The target is a cyclic nucleotide-binding domain-containing protein from Betaproteobacteria.

Target sequence: MSGFVKVQFKAGERLFSAGDPADRLYVIEEGSVQLLDGKTGQPFATLVQGESFGEQAVLAHGVRGATAVAQGEVRCIEITGTGLRQLLASQPPIVNSLFEALQLQLHMHNVLRQRA

Starting antibody Fv, with the heavy chain (HC) and light chain (LC) each numbered sequentially: VH: EVQLQQSGPELVQPGASVKISCKTSGYTFTDKSMHWVKQSHGKSLEWIGGIWPDDDSTSYKQSFKDKATLTVDKSSSTAYMELNSLTSEDSAVYYCATKAFKYWGQGTLVTVSA VL: DILLTQSPAILSVSPGERVSFSCRASQSVNQALHWFQQRINGSPRLLIEYANRLASGIPSRFSGSGSGTDFTLTINSVESEDIADYYCQQAVTDVYTFGSGTKLEIK

The two are predicted to dock like this:
């Protein structure tokens, strides 16, 4: 599938840095990734096999709000924004509508959380 | 049901080589790295290295770079470790492990006779 | 390489007692620390991954805590089947290392 590739990172490598254009997301196949807050530099999440990250900024055509750092050797499936949109377009329309609804709900949750 | 079945015990002379197999089943062999671990009698576990069956890329602990060689055979879903130039210090149980060390083989005893 | 120091080397407890195993790292491993059990003549068995995540099939009497450099494995009420060696392992670097081990004995 175009836009879906396996990639690897060595320990300490950054998958992306805060402020970078968000043009792809990752699904972790093996290893773990630590997320650092873009403003404070403080770690706020450790992501492991089977988890994904970076999708919200890609779907919103935004910039990275966090820095992602490999812990140990990490293997991911890298999915481009174009590849994700092509996959969704190849599905029954209800799948794309559901995905967009979930993306909006997550965005609204993040906005409301920041106000609180 | 993930299973890792290792080859049987080896009794070898100093200076020889040995090749240990780790046959896998119950998962897609190319999806996860395979790692090898040494355990000398009465001592802790020591990571030797790992191999990604998908592209054959390897990594080794520095002390094992000239001692161990990791390979895979995708068609049989089997990983191999070859130990060369054996000495009595290489006498140990050797394990294969995959899926972030969740699944382990039963171990292979290597005894290097003096 | 990151050194993992486990203490004590031997724990001797009565059945039903709560026991804790200590693992100290020479530098931060964040939460990338795992715990293994090894019974006599057995292979290592994953108990806890990422400091506090119970592996599937592991009894709930096992738990883990800690981050950074100090980590603890706890068995809430020791059973006879828990007689084993226990190891910690870090996965924050490309060179995985295991701790020195703690032997659990039942009085």
């Amino acid at each position: 599938m175009s836009g879906f590739v396996k990639v690897q990172f060595k320990a300490g490598e950054r998958l992306f840095s805060a402020g970078d254009p968000a043009d792809r997301l990752y699904v972790i196949e093996e290893g773990s990734v630590q997320l650092l807050d873009g403003k404070t530099g403080q770690p706020f999440a450790t992501l492991v096999q089977g988890e994904s990250f970076g999708e919200q900024a890609v779907l919103a055509h935004g910039v990275r709000g966090a820095t992602a750092v490999a812990q140990g050797e990490v293997r991911c499936i890298e999915i481009t924004g174009t590849g994700l949109r092509q996959l969704l377009a190849s599905q029954p329309p209800i799948v794309n509508s559901l995905f967009e609804a979930l993306q909006l709900q997550l965005h609204m949750h993040n906005v409301l959380r920041q106000r609180a | 049901e993930v299973q890792l079945q290792q080859s049987g015990p080896e009794l070898v002379q100093p200076g020889a080589s040995v090749k240990i197999s780790c046959k896998t089943s119950g998962y897609t062999f190319t999806d996860k790295s395979m790692h090898w671990v040494k355990q000398s009698h009465g001592k802790s576990l020591e990571w030797i290295g790992g191999i990604w069956p998908d592209d054959d890329s390897t990594s080794y602990k520095q002390s094992f770079k000239d001692k161990a060689t990791l390979t895979v055979d995708k068609s049989s879903s089997t990983a191999y470790m070859e130990l060369n130039s054996l000495t009595s210090e290489d006498s140990a149980v050797y394990y294969c492990a995959t899926k972030a060390f969740k699944y382990w083989g039963q171990g292979t005893l290597v005894t290097v006779s003096a | 390489d990151i050194l993992l120091t486990q203490s004590p080397a031997i724990l001797s407890v009565s059945p039903g007692e709560r026991v804790s195993f200590s693992c100290r790292a020479s530098q931060s491993v964040n939460q990338a620390l795992h715990w293994f059990q090894q019974r006599i003549n057995g292979s290592p068995r994953l108990l806890i991954e990422y400091a506090n995540r119970l592996a599937s099939g592991i009894p709930s009497r096992f738990s883990g805590s800690g981050s950074g450099t100090d980590f603890t494995l706890t068995i809430n009420s020791v059973e006879s089947e828990d007689i084993a060696d226990y190891y910690c392992q870090q996965a924050v670097t490309d060179v995985y290392t295991f701790g020195s081990g703690t032997k659990l004995e039942i009085k």

Every structure and every shift in binding described here was predicted by computation, not measured.

The first design made the changes LC Y50N+R53K in CDR-L2. In the starting antibody, which served as the baseline, LC Y50 lay against target S32 and V48, and LC R53 hydrogen-bonded to the backbone of target T46. The pair was computed to be strongly unfavorable, and no reliable binding pose emerged. Asparagine offers much less packing surface than tyrosine, and lysine keeps arginine's charge but not its reach, so either may have loosened this contact.

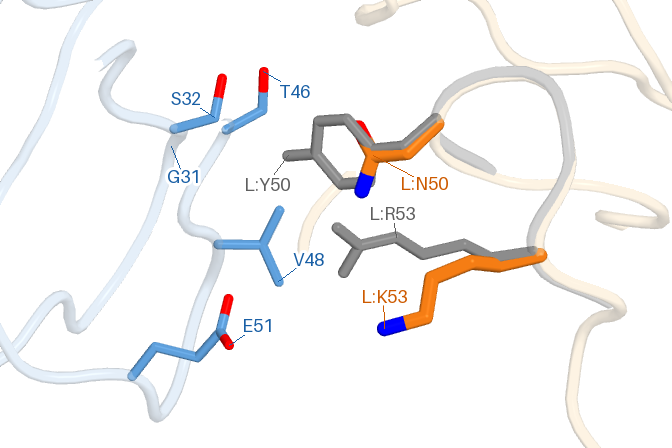
LC Y50N+R53K near target S32, T46 and V48, with old side chains in gray, new ones in orange and target residues in blue. Only one of the repeated predictions is pictured each time, with dashes for its possible hydrogen bonds; a bond that most other predictions lack is treated as absent in the text.

Next came LC D94N+Y96F in CDR-L3. LC D94 packed against target A11 and hydrogen-bonded to the backbones of target A11 and E73, while LC Y96 only grazed target E73. This design was also computed to be highly unfavorable, with no dependable pose. Although both changes look conservative, asparagine turns an acceptor into a donor and phenylalanine lacks the hydroxyl, so precise polar pairing may matter here.

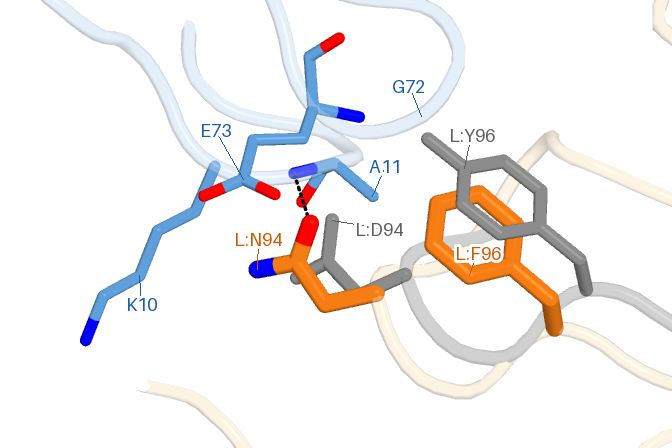
LC D94N+Y96F beside target K10, A11, G72 and E73.

The third design, LC R53N+A91I, replaced the arginine bonded to target T46 and a CDR-L3 alanine that brushed target Q71 and G72. It was computed to be very unfavorable, and the antibody could not be placed with confidence. Asparagine may have been too short to reach the target, or the branched isoleucine may have disturbed its own loop.

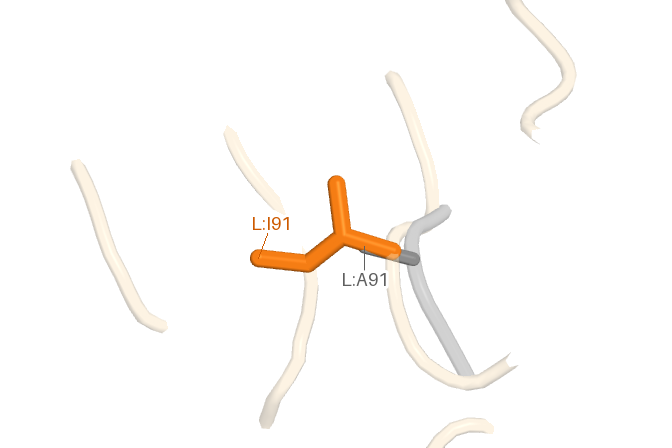
The LC A91I site, with no target residue close enough to be drawn.

HC S33E+LC R53I combined that same LC position with one in CDR-H1, where HC S33 hydrogen-bonded to target E30 through both backbone and side chain. The combination was computed to be strongly unfavorable and gave no trustworthy pose. A glutamate facing target E30 would be expected to repel it, and an isoleucine side chain cannot donate a hydrogen bond to target T46.

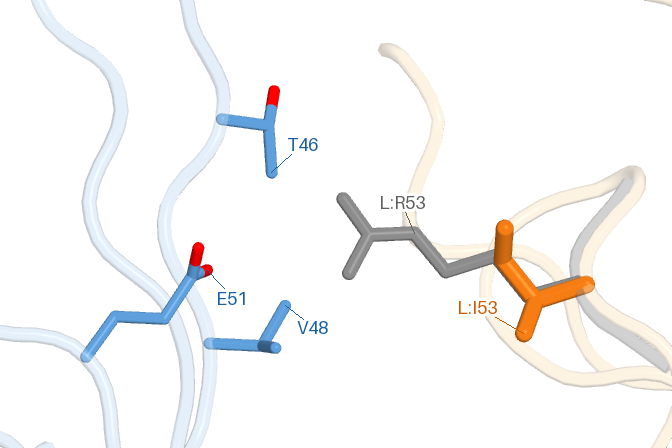
LC R53I near target T46, V48 and E51.

The fifth design was HC W52E+LC Y50L. HC W52, in CDR-H2, rested on target E30, E73 and R75 and hydrogen-bonded to E73, while LC Y50 covered target S32 and V48. Replacing both rings was computed to be highly unfavorable, and the pose became uncertain. Lost packing surface is a plausible cause, as is a new negative charge near the target's glutamates.

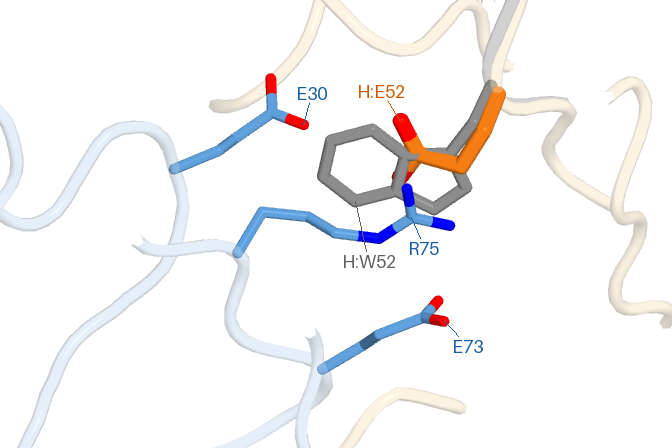
HC W52E beside target E30, E73 and R75.

HC D55E+LC R53L lengthened a CDR-H2 aspartate that formed a salt bridge with target R75, and replaced the arginine bonded to target T46. The result was computed to be very unfavorable, again without a credible pose. Glutamate could in principle have kept the salt bridge, whereas leucine could not keep the hydrogen bond. Suspicion thus fell on losing LC R53, although it had never been changed alone.

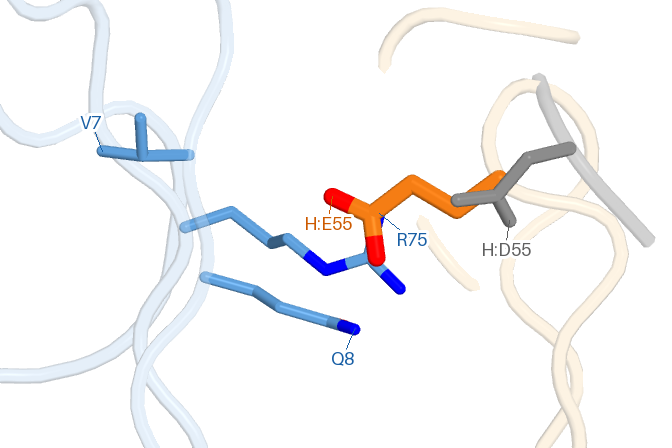
HC D55E near target V7, Q8 and R75.

The seventh design was HC K32R+D54S. HC K32, in CDR-H1, hydrogen-bonded to the backbone of target E29, and HC D54, in CDR-H2, formed a salt bridge with target K6. The pair was computed to be roughly neutral, so the baseline stayed. In a shifted pose, HC R32 packed against target E30, E73 and R75 and formed salt bridges with the glutamates, while the backbones of HC T30 and D31 bonded to target Q8. However, HC S54 found no lasting partner, and HC S33 and W52 let go of target E30. Gains and losses apparently canceled.

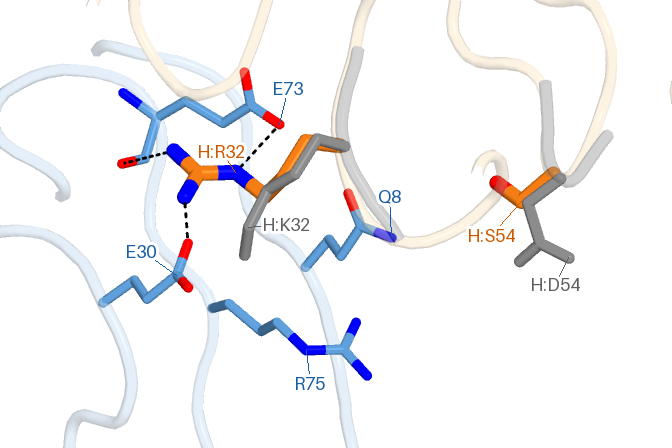
HC K32R+D54S with target Q8, E30, E73 and R75.

LC A91G+D94F returned to CDR-L3, where the alanine skimmed target Q71 and G72 and the aspartate bonded to the backbones of target A11 and E73. This was computed to be strongly unfavorable, and no convincing pose was found. Phenylalanine is bulky and cannot reproduce aspartate's polar contacts, while glycine may have made the loop too flexible.

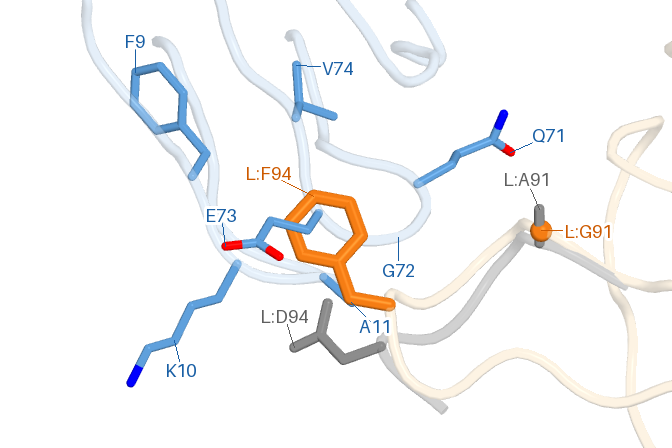
LC A91G+D94F near target A11, Q71, G72 and E73.

In HC S59G+LC Y50W, the old CDR-H2 serine had only fleeting contact with target E73, and the tyrosine lay on target S32 and V48. The design was computed to be highly unfavorable, with its placement unresolved. Since smaller and larger replacements for LC Y50 had both fared badly, the site may suit tyrosine's particular shape, though the accompanying changes could also have been responsible.

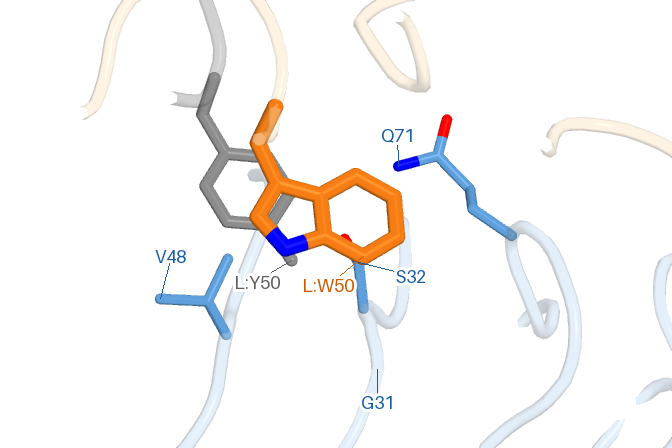
LC Y50W beside target G31, S32, V48 and Q71.

The tenth design, HC K32W+A100N, changed the lysine bonded to the backbone of target E29 and a CDR-H3 alanine at the edge of target E30. It was computed to be favorable and became the baseline. HC W32 spread across target E30, E73 and R75, while HC N100 packed against target E73 and hydrogen-bonded to its backbone. The pose shifted: HC S33 moved from target E30 to E73, HC W52 left target E30, and HC D31 gained a salt bridge with target R75. Long charged side chains have nonpolar stems that a broad ring can cover, which may have complemented the asparagine's new bond.

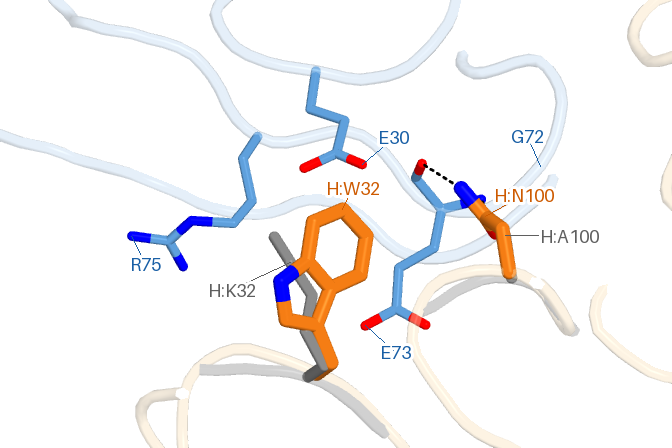
HC K32W+A100N with target E30, G72, E73 and R75.

From this baseline, HC W32R+S57D replaced the tryptophan on target E30, E73 and R75 and a CDR-H2 serine that now hydrogen-bonded to target K10. The pair was computed to be unfavorable and was dropped. The pose moved again, returning HC S33 and W52 to target E30 and separating HC D31 from target R75. HC R32 made only glancing contact with target E30 and Q49, without the salt bridges seen in the seventh design. HC D57 bonded to target Q8 and paired with R75, but sat close to the like charge of E73. That repulsion and the lost ring packing probably outweighed the gains.

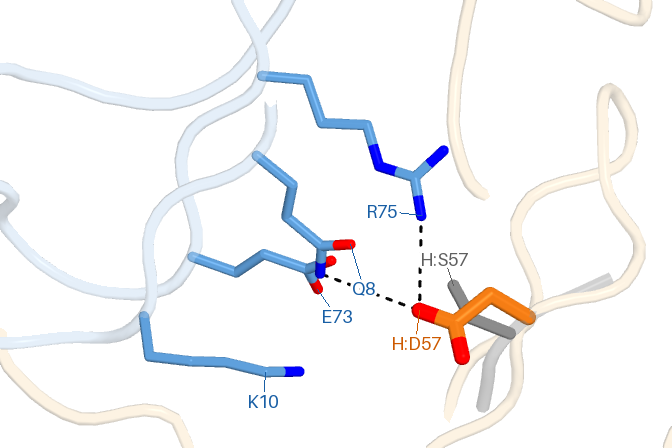
HC S57D among target Q8, K10, E73 and R75.

The twelfth design was HC D31Y+K99R. HC D31, in CDR-H1, held target R75 by packing, a salt bridge and a backbone hydrogen bond, while HC K99, in CDR-H3, formed a salt bridge with target E30. These changes were computed to be favorable, and both were carried forward. HC Y31 kept only the packing against target R75. HC R99 kept the salt bridge to target E30 and added packing, and HC H35 gained a hydrogen bond to target E73. Broader, flatter side chains may have repaid the lost polar contacts, but the credit could not be divided between them.

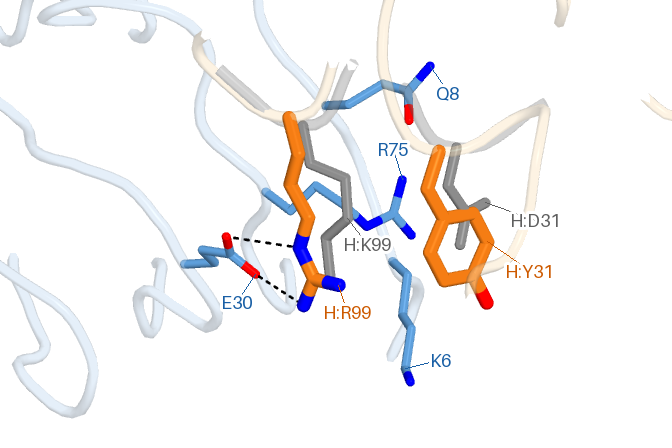
HC D31Y+K99R near target K6, Q8, E30 and R75.

HC R99T+LC R53N then replaced the arginine paired with target E30 and the CDR-L2 arginine, which in this baseline lay against target V48. The design was computed to be strongly unfavorable. HC T99 packed against and bonded to target E73 instead, and LC N53 made no stable contact. HC W32 and S33 lost contacts with target E73, and HC S57 released target K10. New hydrogen bonds from LC N30 to target Q34 and LC Y96 to target E73 apparently could not replace what the long arginines had supplied.

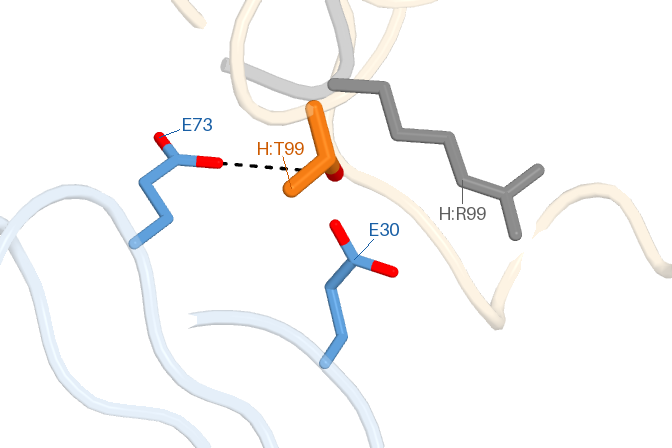
HC R99T beside target E30 and E73.

In HC S33H+D54H, the old serine hydrogen-bonded to target E73 through backbone and side chain, and the aspartate made only marginal contact with target Q8. The pair was computed to be unfavorable. HC H33 still bonded to target E73 and packed against it and K10, but HC H54 had no consistent partner. Although the HC Y31 backbone gained a bond to target Q8, HC W52 and S57 lost target K10, and HC H35 lost target E73. The larger residue at HC 33 may have crowded its neighbors away.

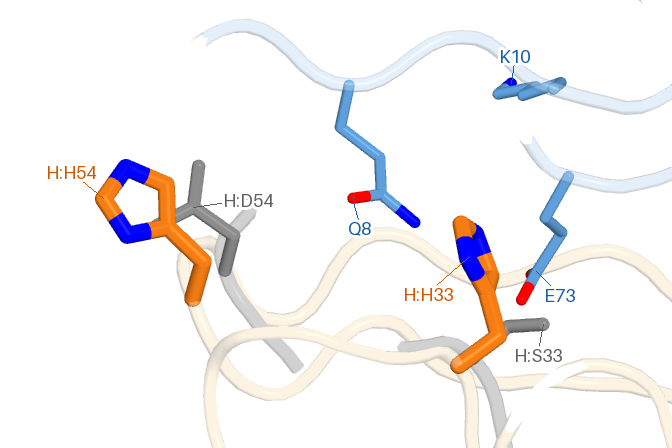
HC S33H+D54H near target Q8, K10 and E73.

HC R99S+LC Y96W shortened the arginine paired with target E30 and enlarged a CDR-L3 tyrosine that now rested on target A11. This was computed to be very unfavorable, leaving no reliable pose. Like threonine, serine lacks the length and charge for the salt bridge, and tryptophan may also have been too large beside target A11.

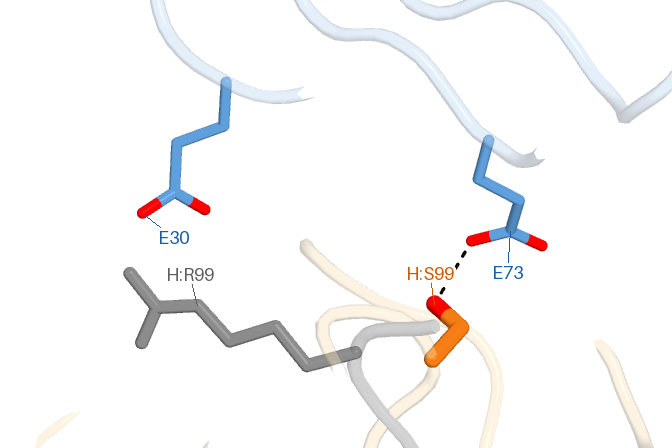
HC R99S with target E30 and E73.

The sixteenth design was LC N30Y+V92R. LC N30, in CDR-L1, lightly touched target Q34, P43 and Q71, and LC V92, in CDR-L3, made a backbone-to-backbone hydrogen bond with target G12. The pair was computed to be favorable and became the baseline. LC Y30 packed against target Q34 and L36, while LC R92 simply preserved the backbone bond. HC W52 gained a hydrogen bond to target E73 as HC H35 lost its own. The ring's coverage of a partly hydrophobic strand surface is a likely explanation, though neither change was tested alone.

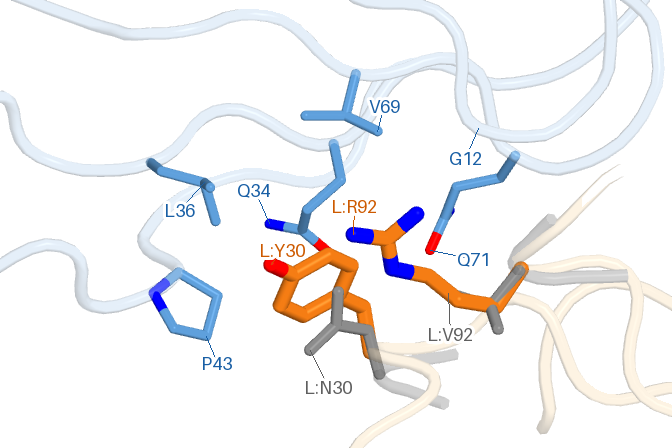
LC N30Y+V92R near target G12, Q34, L36 and Q71.

This was the best design overall, carrying HC D31Y+K32W+K99R+A100N and LC N30Y+V92R. Relative to the start it was computed to be strongly favorable, and its interface was predicted with confidence.

Final sequence: VH: EVQLQQSGPELVQPGASVKISCKTSGYTFTYWSMHWVKQSHGKSLEWIGGIWPDDDSTSYKQSFKDKATLTVDKSSSTAYMELNSLTSEDSAVYYCATRNFKYWGQGTLVTVSA VL: DILLTQSPAILSVSPGERVSFSCRASQSVYQALHWFQQRINGSPRLLIEYANRLASGIPSRFSGSGSGTDFTLTINSVESEDIADYYCQQARTDVYTFGSGTKLEIK

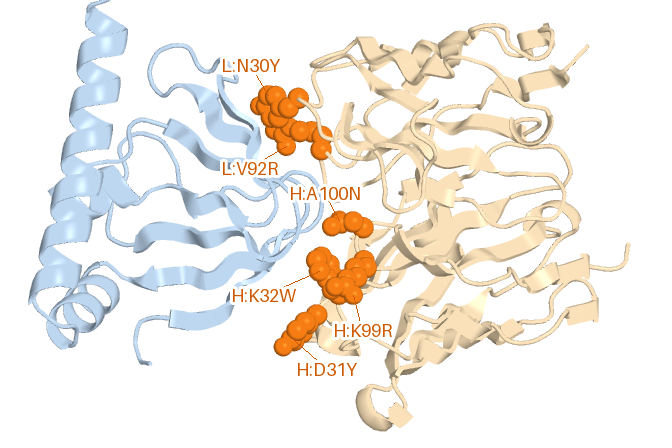
The whole final complex, with the target in pale blue, the antibody in pale orange and side chains that differ from the start as orange spheres.

Because changes always came in pairs, the preferences at single positions remain inferences. On the target's charged patch of E30, E73 and R75, the predictions favor aromatic cover from HC Y31, W32 and W52, with a long positive side chain at HC 99 joining HC K102 at target E30. They favor compact, neutral hydrogen-bonding residues at HC 33 and 100 for target E73, and at HC 57 for target K10. In the light chain, they favor tyrosine at LC 30 over target Q34 and L36, tyrosine at LC 50 against target G31, S32 and Q71, and arginine at LC 53 beside target V48. LC Q31 and A32 supply further hydrogen bonds around target T46 and Q71. CDR-L3 meets target G72, G12 and A11 backbone to backbone, and there the predictions favor keeping LC A91, D94 and Y96, while LC 92 accepted valine or arginine. They argue against new acidic residues near target E30 or E73, short side chains at HC 99, added bulk at HC 33, and replacing LC Y50 or R53 even with similar residues.